# A nanobody against a Sphingobium phage head-tail adaptor

The surface this nanobody covered on its target, a putative phage head-tail adaptor from Sphingobium, ran from a short helical stretch across a loop and several strands. It mixed valine, leucine and isoleucine side chains with arginines and acidic residues. All structures and outcomes here were computed, and none rests on a binding measurement.

Target sequence: MAFQPLRAGDLRTRIRIEVEGRVSNGQGGWTTAWSPVAVIWAKKVPLRGDEITRDSIQRAVSVTRFVIRHRSDVTAKHRIVEVKQVGEAYEVIGGPWNIRRIDDPYGRRDRLELDCEWQAGLG

Starting nanobody: QVQLQESGGGLVQAGGSLRLSCAGSGRTDSIFFMAWFRQAPGKEREFVSSIYWDKGDKVYRDSVKGRFTIARDNAANAVYLQMNSLKPEDTAVYYCAALDYRSFQFYWGQGTQVTVSS

Co-folded model of the target and the binder:
Amino acid sequence: MAFQPLRAGDLRTRIRIEVEGRVSNGQGGWTTAWSPVAVIWAKKVPLRGDEITRDSIQRAVSVTRFVIRHRSDVTAKHRIVEVKQVGEAYEVIGGPWNIRRIDDPYGRRDRLELDCEWQAGLG
Amino acid sequence: QVQLQESGGGLVQAGGSLRLSCAGSGRTDSIFFMAWFRQAPGKEREFVSSIYWDKGDKVYRDSVKGRFTIARDNAANAVYLQMNSLKPEDTAVYYCAALDYRSFQFYWGQGTQVTVSS
Repeated sequence: MAFQPLRAGDLRTRIRIEVEGRVSNGQGGWTTAWSPVAVIWAKKVPLRGDEITRDSIQRAVSVTRFVIRHRSDVTAKHRIVEVKQVGEAYEVIGGPWNIRRIDDPYGRRDRLELDCEWQAGLG
Repeated sequence: QVQLQESGGGLVQAGGSLRLSCAGSGRTDSIFFMAWFRQAPGKEREFVSSIYWDKGDKVYRDSVKGRFTIARDNAANAVYLQMNSLKPEDTAVYYCAALDYRSFQFYWGQGTQVTVSS
């Protein structure tokens, strides 16, 4: 596949990258809390395939790729939610997804591909 | 491209067991996960189980949990589905699938018939 530049117009999905932390529960234990790292634009990439990979099958396997501009602060410990801006706040409208693979596929430091699985795994 | 070949299907009595195998060949160095789907006559193809290649973690549909076990053999680029306590409703063509992260595309085998009689 020939190299294709990542254009600003392709980045149409607003995502929040979050990092897991621990907060005290006040009783000598800890609970998980997710804190924002960034809110950025991404390309949400559907699975490629023939008619067998229709939306229902794609949802059952719970995998999504996000493409973002290159950055050095995203790791497999982060998760992704899709958001929309409502007033001065963001509302979660999709996810969460765990990041399983991060790649710079051409080595050009122009993008990252984030291969993610849906954390809610009802299945 | 990834080529997949299923085997191990057949006819079995309710309560019995079968072991399905799926061997991958071709370009297999970028498999993200492999999975089993099944399709009964007149129904849509449905997810059965998957295994991720990086950590080996497994996913099952609820109706097969505790009865089916997926396992992998990375050296052979193969996945297995051990099916125990089979029921007539498990009757279907079982398809092996692989998701390749380089193309971000599913590849499918031709399927193997499993028939569970009462």

Numbering is sequential along each chain and follows no antibody scheme. Each variant was compared with its parent, the best design up to that point.

## CDR3 against the target's strands

The first variant put tryptophan in place of the binder's Phe104 and gave a large predicted gain. Phenylalanine had lain against target Val45, Pro46, Leu47, Val63, Thr64 and Arg65, with a backbone hydrogen bond to Arg48. Tryptophan kept that arrangement except for Pro46, reached target Asp115 and hydrogen-bonded to the backbone of Val45. The indole probably suited this site because it offers both a broad nonpolar face and an NH donor. Although binder Tyr52 lost its hydrogen bond to target Glu117, this variant became the parent.

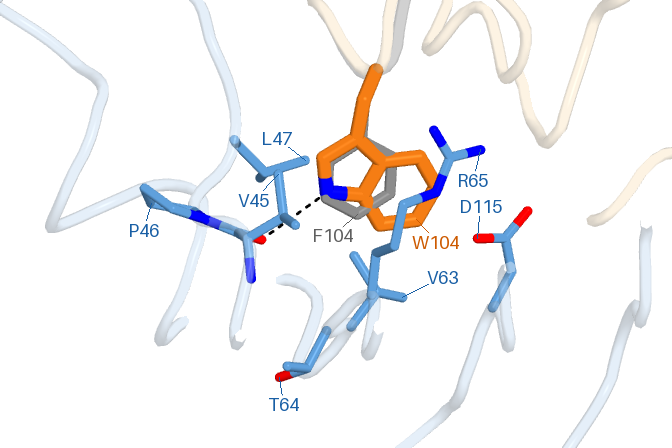
Tryptophan (orange) in place of Phe104 (gray), with target residues in blue, including Val45, Leu47, Val63 and Arg65. Only one of the repeated predictions is pictured each time, with dashes for its possible hydrogen bonds; the description keeps to bonds found in a majority of the models.

Serine in place of the binder's Tyr101 produced a predicted loss. Both residues made a backbone hydrogen bond to target Arg65 and touched target Arg101, so the contacts did not explain the difference. A ring can cover more of an arginine than serine can, which may have mattered.

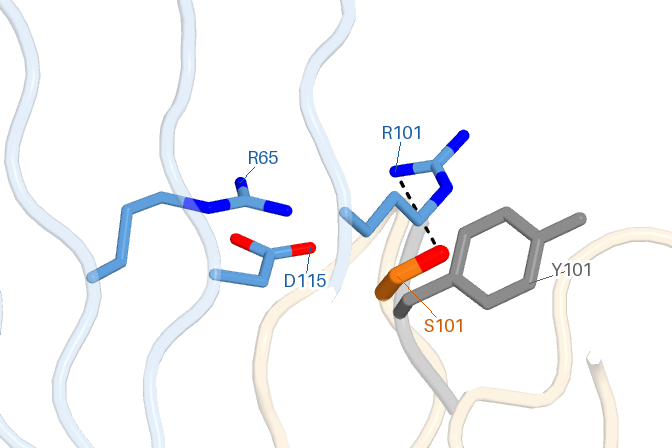
Serine in place of Tyr101, beside target Arg65, Arg101 and Asp115.

Combining serine in place of Tyr101 with tyrosine in place of Trp104 led to a large predicted loss. The nanobody could no longer be placed reliably, leaving no new contacts to read. Since the serine alone had cost less, the tyrosine probably added to the damage, perhaps because its hydroxyl could not stand in for the indole NH at target Val45.

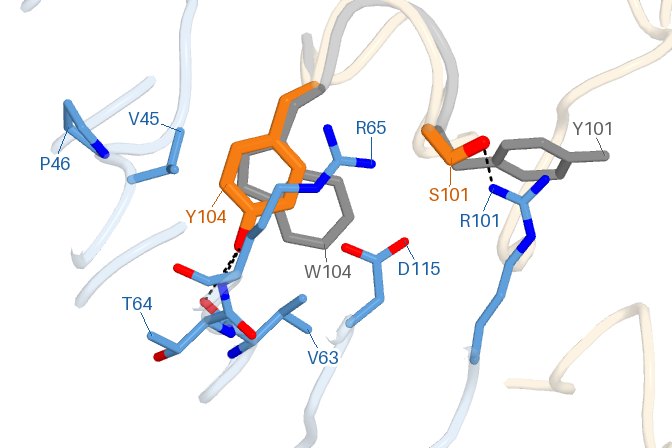
Tyrosine in place of Trp104 and serine in place of Tyr101, near target Val45, Val63, Arg65 and Arg101.

## CDR1, CDR2 and the neighbouring CDR3 site

With tryptophan in place of the binder's Tyr52, the result was a predicted loss. Tyrosine had touched target Val63, Arg100 and Glu117, whereas tryptophan left Val63 and hydrogen-bonded to Glu117. A salt bridge also appeared between binder Glu44 and target Arg59, but binder Phe32 lost target Asp115 and binder Phe33 lost target Val61. The larger ring may have disturbed the seating of CDR1.

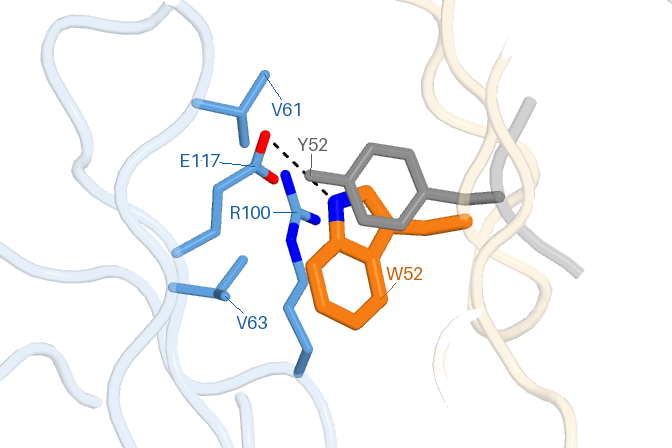
Tryptophan in place of Tyr52, with target Val61, Val63, Arg100 and Glu117.

Leucine in place of the binder's Phe32 left the prediction essentially unchanged, and the parent stayed. The phenyl ring had rested on target Val63, Arg100 and Asp115, while leucine found no lasting partner. Binder Tyr52 recovered its hydrogen bond to target Glu117, which may have compensated.

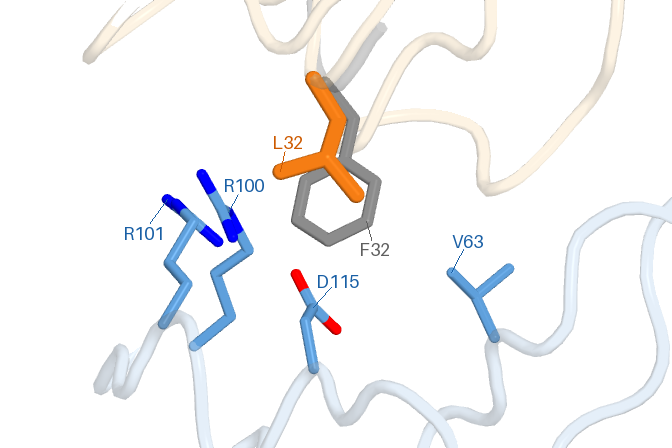
Leucine in place of Phe32, near target Val63, Arg100, Arg101 and Asp115.

Next came tryptophan in place of Tyr52 together with tyrosine in place of Trp104, for a large predicted loss. No dependable binding mode emerged. Trp52 alone had been less costly, so suspicion again fell on Tyr104, although it was never tried by itself.

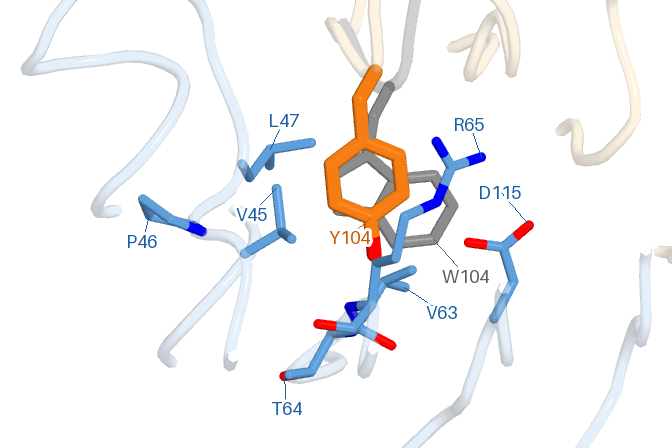
Tyrosine in place of Trp104, among target Val45, Leu47, Val63 and Arg65.

Leucine in place of Phe32 and tryptophan in place of Tyr52, made together, brought a predicted gain. Leu32 gave up the phenylalanine's contacts and settled against target Arg101, while Trp52 held Val63, Arg100 and Glu117 as tyrosine had. Binder Asp57 also no longer sat close to the like-charged target Glu117. Neither substitution had helped alone, so the benefit belonged to the pair, plausibly because the smaller leucine made room for the indole. Both were carried forward.

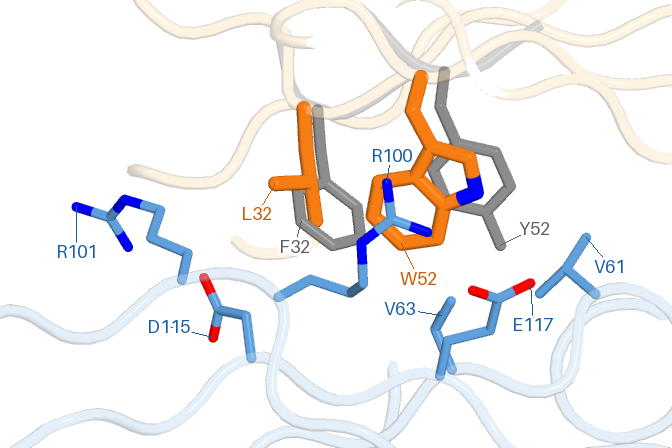
Tryptophan in place of Tyr52 and leucine in place of Phe32, with target Val63, Arg100, Arg101 and Glu117.

## Charged side chains and the CDR3 contact patch

A predicted loss followed glutamate in place of both Trp52 and Gln105. Glu52 still touched target Arg100 but lost Val63 and Glu117, and Glu105 lay against target Arg48 as glutamine had. Neither formed a salt bridge with its arginine. The likelier cost was at position 52, where a broad ring gave way to a negative charge near Glu117, but the substitutions were not separated.

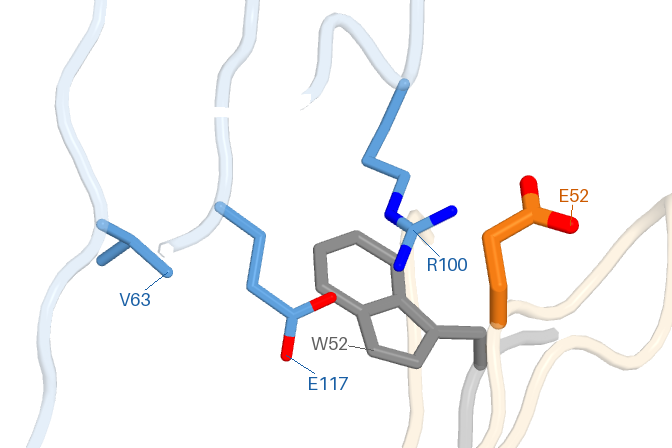
Glutamate in place of Trp52, near target Val63, Arg100 and Glu117.

Methionine in place of Leu99, with arginine in place of Trp104, caused a large predicted loss. The modelled complex was too uncertain to inspect. In the parent, both binder residues had touched target Leu47. An arginine at 104 would bring positive charge into a largely nonpolar site beside target Arg65, a plausible problem, though the methionine's share remained unknown.

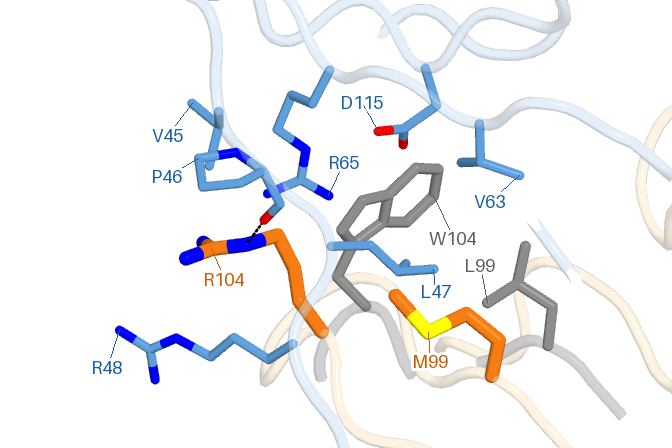
Arginine in place of Trp104 and methionine in place of Leu99, with target Val45, Leu47, Val63 and Arg65.

Serine in place of Tyr101, now in the parent carrying Leu32 and Trp52, gave a large predicted loss. The backbone hydrogen bond to target Arg65 survived, but the contact with target Arg101 disappeared. A new hydrogen bond from binder Trp52 to target Glu117 did not make up for the missing ring.

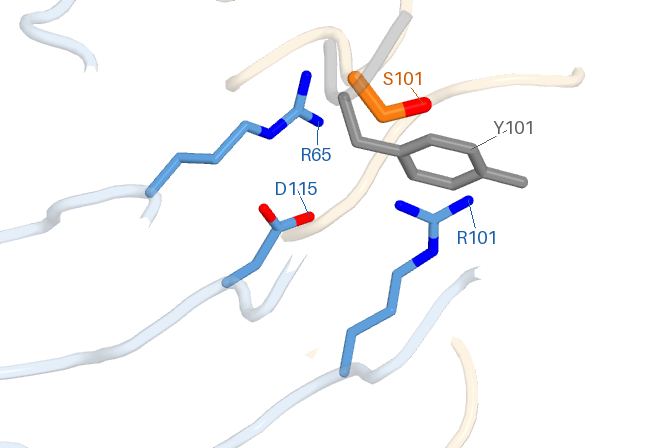
Serine in place of Tyr101, shown with target Arg65, Arg101 and Asp115.

## Around target Val61, Arg65 and Arg100

Leucine in place of Phe33 plus asparagine in place of the binder's Asp57 yielded a predicted gain. Phe33 had touched target Val61 and Val63, whereas leucine made no persistent contact. Asp57 had formed a salt bridge with target Arg100, whereas asparagine only grazed Arg100 and Glu117. Binder Leu99, meanwhile, regained target Val63. The contacts did not readily explain the gain, though less crowding or less negative charge near Glu117 might have helped. The pair entered the parent, with neither substitution tested alone.

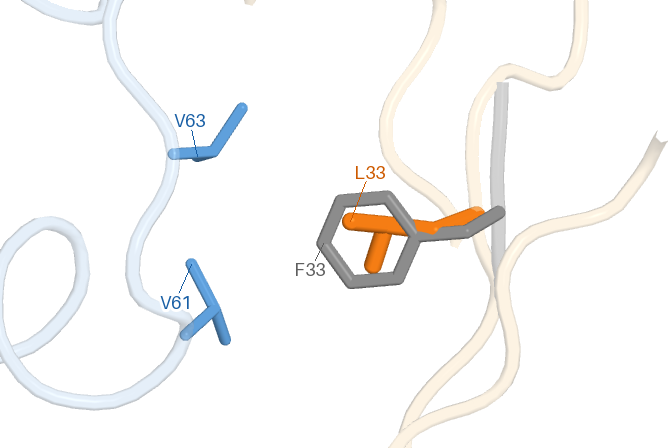
Leucine in place of Phe33, near target Val61 and Val63.

For glutamine in place of Trp104, the predicted loss was large. Glutamine preserved the backbone hydrogen bond to target Arg48 and both touched and hydrogen-bonded to Arg65. It abandoned target Val45, Leu47, Val63, Thr64 and Asp115, however, which suggested that a polar contact could not replace the surface buried by the indole.

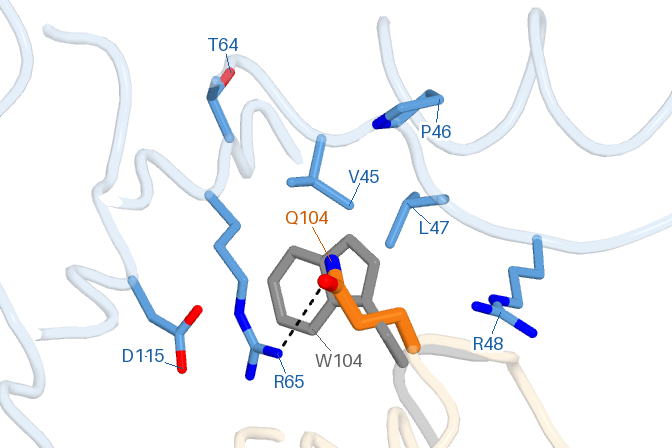
Glutamine in place of Trp104, with target Val45, Leu47, Arg48 and Arg65.

Leucine in place of Val59 and tryptophan in place of Tyr101 made no appreciable predicted difference and were not kept. Binder Val59 had only brushed target Glu117, and leucine reached target Val61 instead. Trp101 reproduced the tyrosine's contacts with target Arg65 and Arg101, consistent with either ring serving there.

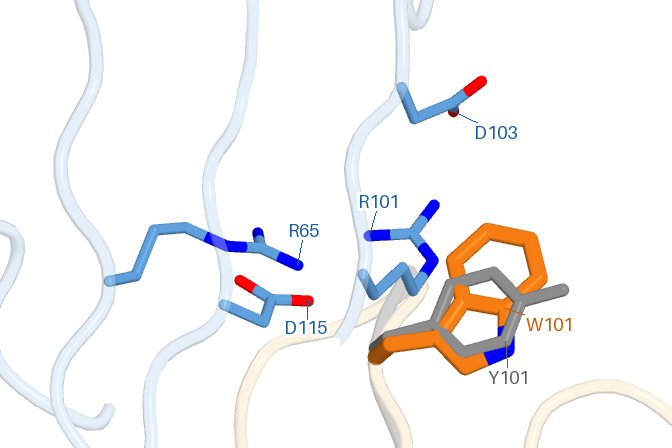
Tryptophan in place of Tyr101, beside target Arg65, Arg101, Asp103 and Asp115.

Aspartate in place of Asn57 and phenylalanine in place of Trp104, both returns to starting residues, registered a predicted loss. Asp57 restored the salt bridge to target Arg100. Phe104 regained target Pro46 but lost Asp115 and the hydrogen bond to Val45. Given the first variant, losing the indole probably contributed, and the salt bridge did not offset it.

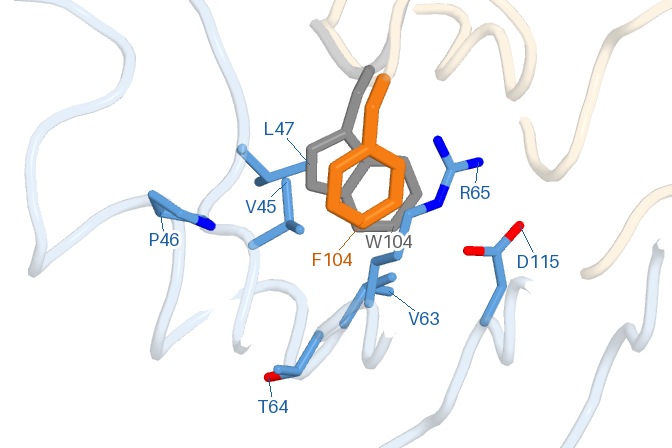
Phenylalanine in place of Trp104, among target Val45, Pro46, Val63 and Asp115.

Tyrosine in place of Trp52, combined with serine in place of Tyr101, resulted in a large predicted loss. Tyr52 kept target Val63, Arg100 and Glu117 but missed Cys116, which the parent's tryptophan reached. Ser101 kept the old contacts and even hydrogen-bonded to target Arg101, while binder Leu32 lost that arginine. The serine's earlier results made it a likely contributor, though undoing the Leu32 and Trp52 pairing may also have hurt.

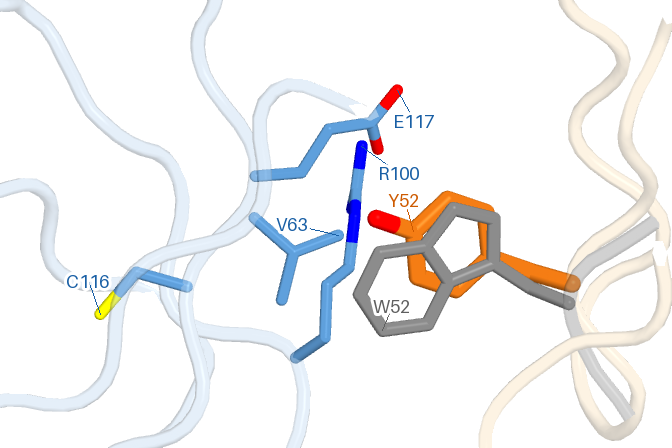
Tyrosine in place of Trp52, with target Val63, Arg100, Cys116 and Glu117.

## What this surface wants

The best design carried Leu32, Leu33, Trp52, Asn57 and Trp104. It showed a large predicted gain over the start, with a confidently modelled interface.

Final nanobody: QVQLQESGGGLVQAGGSLRLSCAGSGRTDSILLMAWFRQAPGKEREFVSSIWWDKGNKVYRDSVKGRFTIARDNAANAVYLQMNSLKPEDTAVYYCAALDYRSWQFYWGQGTQVTVSS

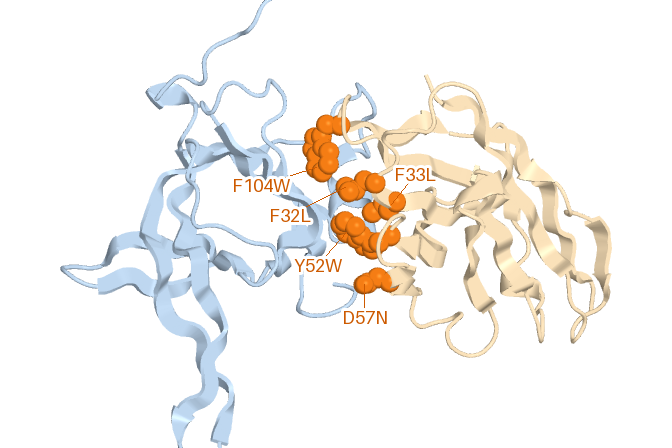
The final complex, with the target in pale blue, the binder in pale orange and the side chains that differ from the start as orange spheres.

Above all, the predictions favor tryptophan at binder position 104, covering target Val45, Leu47, Val63 and Arg65 and hydrogen-bonding to the Val45 backbone. They also favor an aromatic ring at 101 against target Arg101, and tryptophan at 52 over target Val63, Arg100 and Glu117, provided leucine occupies 32. Leu33 and Asn57 are supported only as a pair. Binder Phe37, Phe47, Leu99, Phe106 and Trp108 supplied nonpolar cover for target Leu47, Ile57, Ala60 and Val61, though their individual importance was not tested.

The predictions argue against serine at 101 and against smaller or charged side chains at 104, with tyrosine and arginine judged only in combinations. Adding acidic residues to meet the target's arginines brought no predicted benefit in the variants tried. This surface appears to reward well-fitted rings more than extra salt bridges.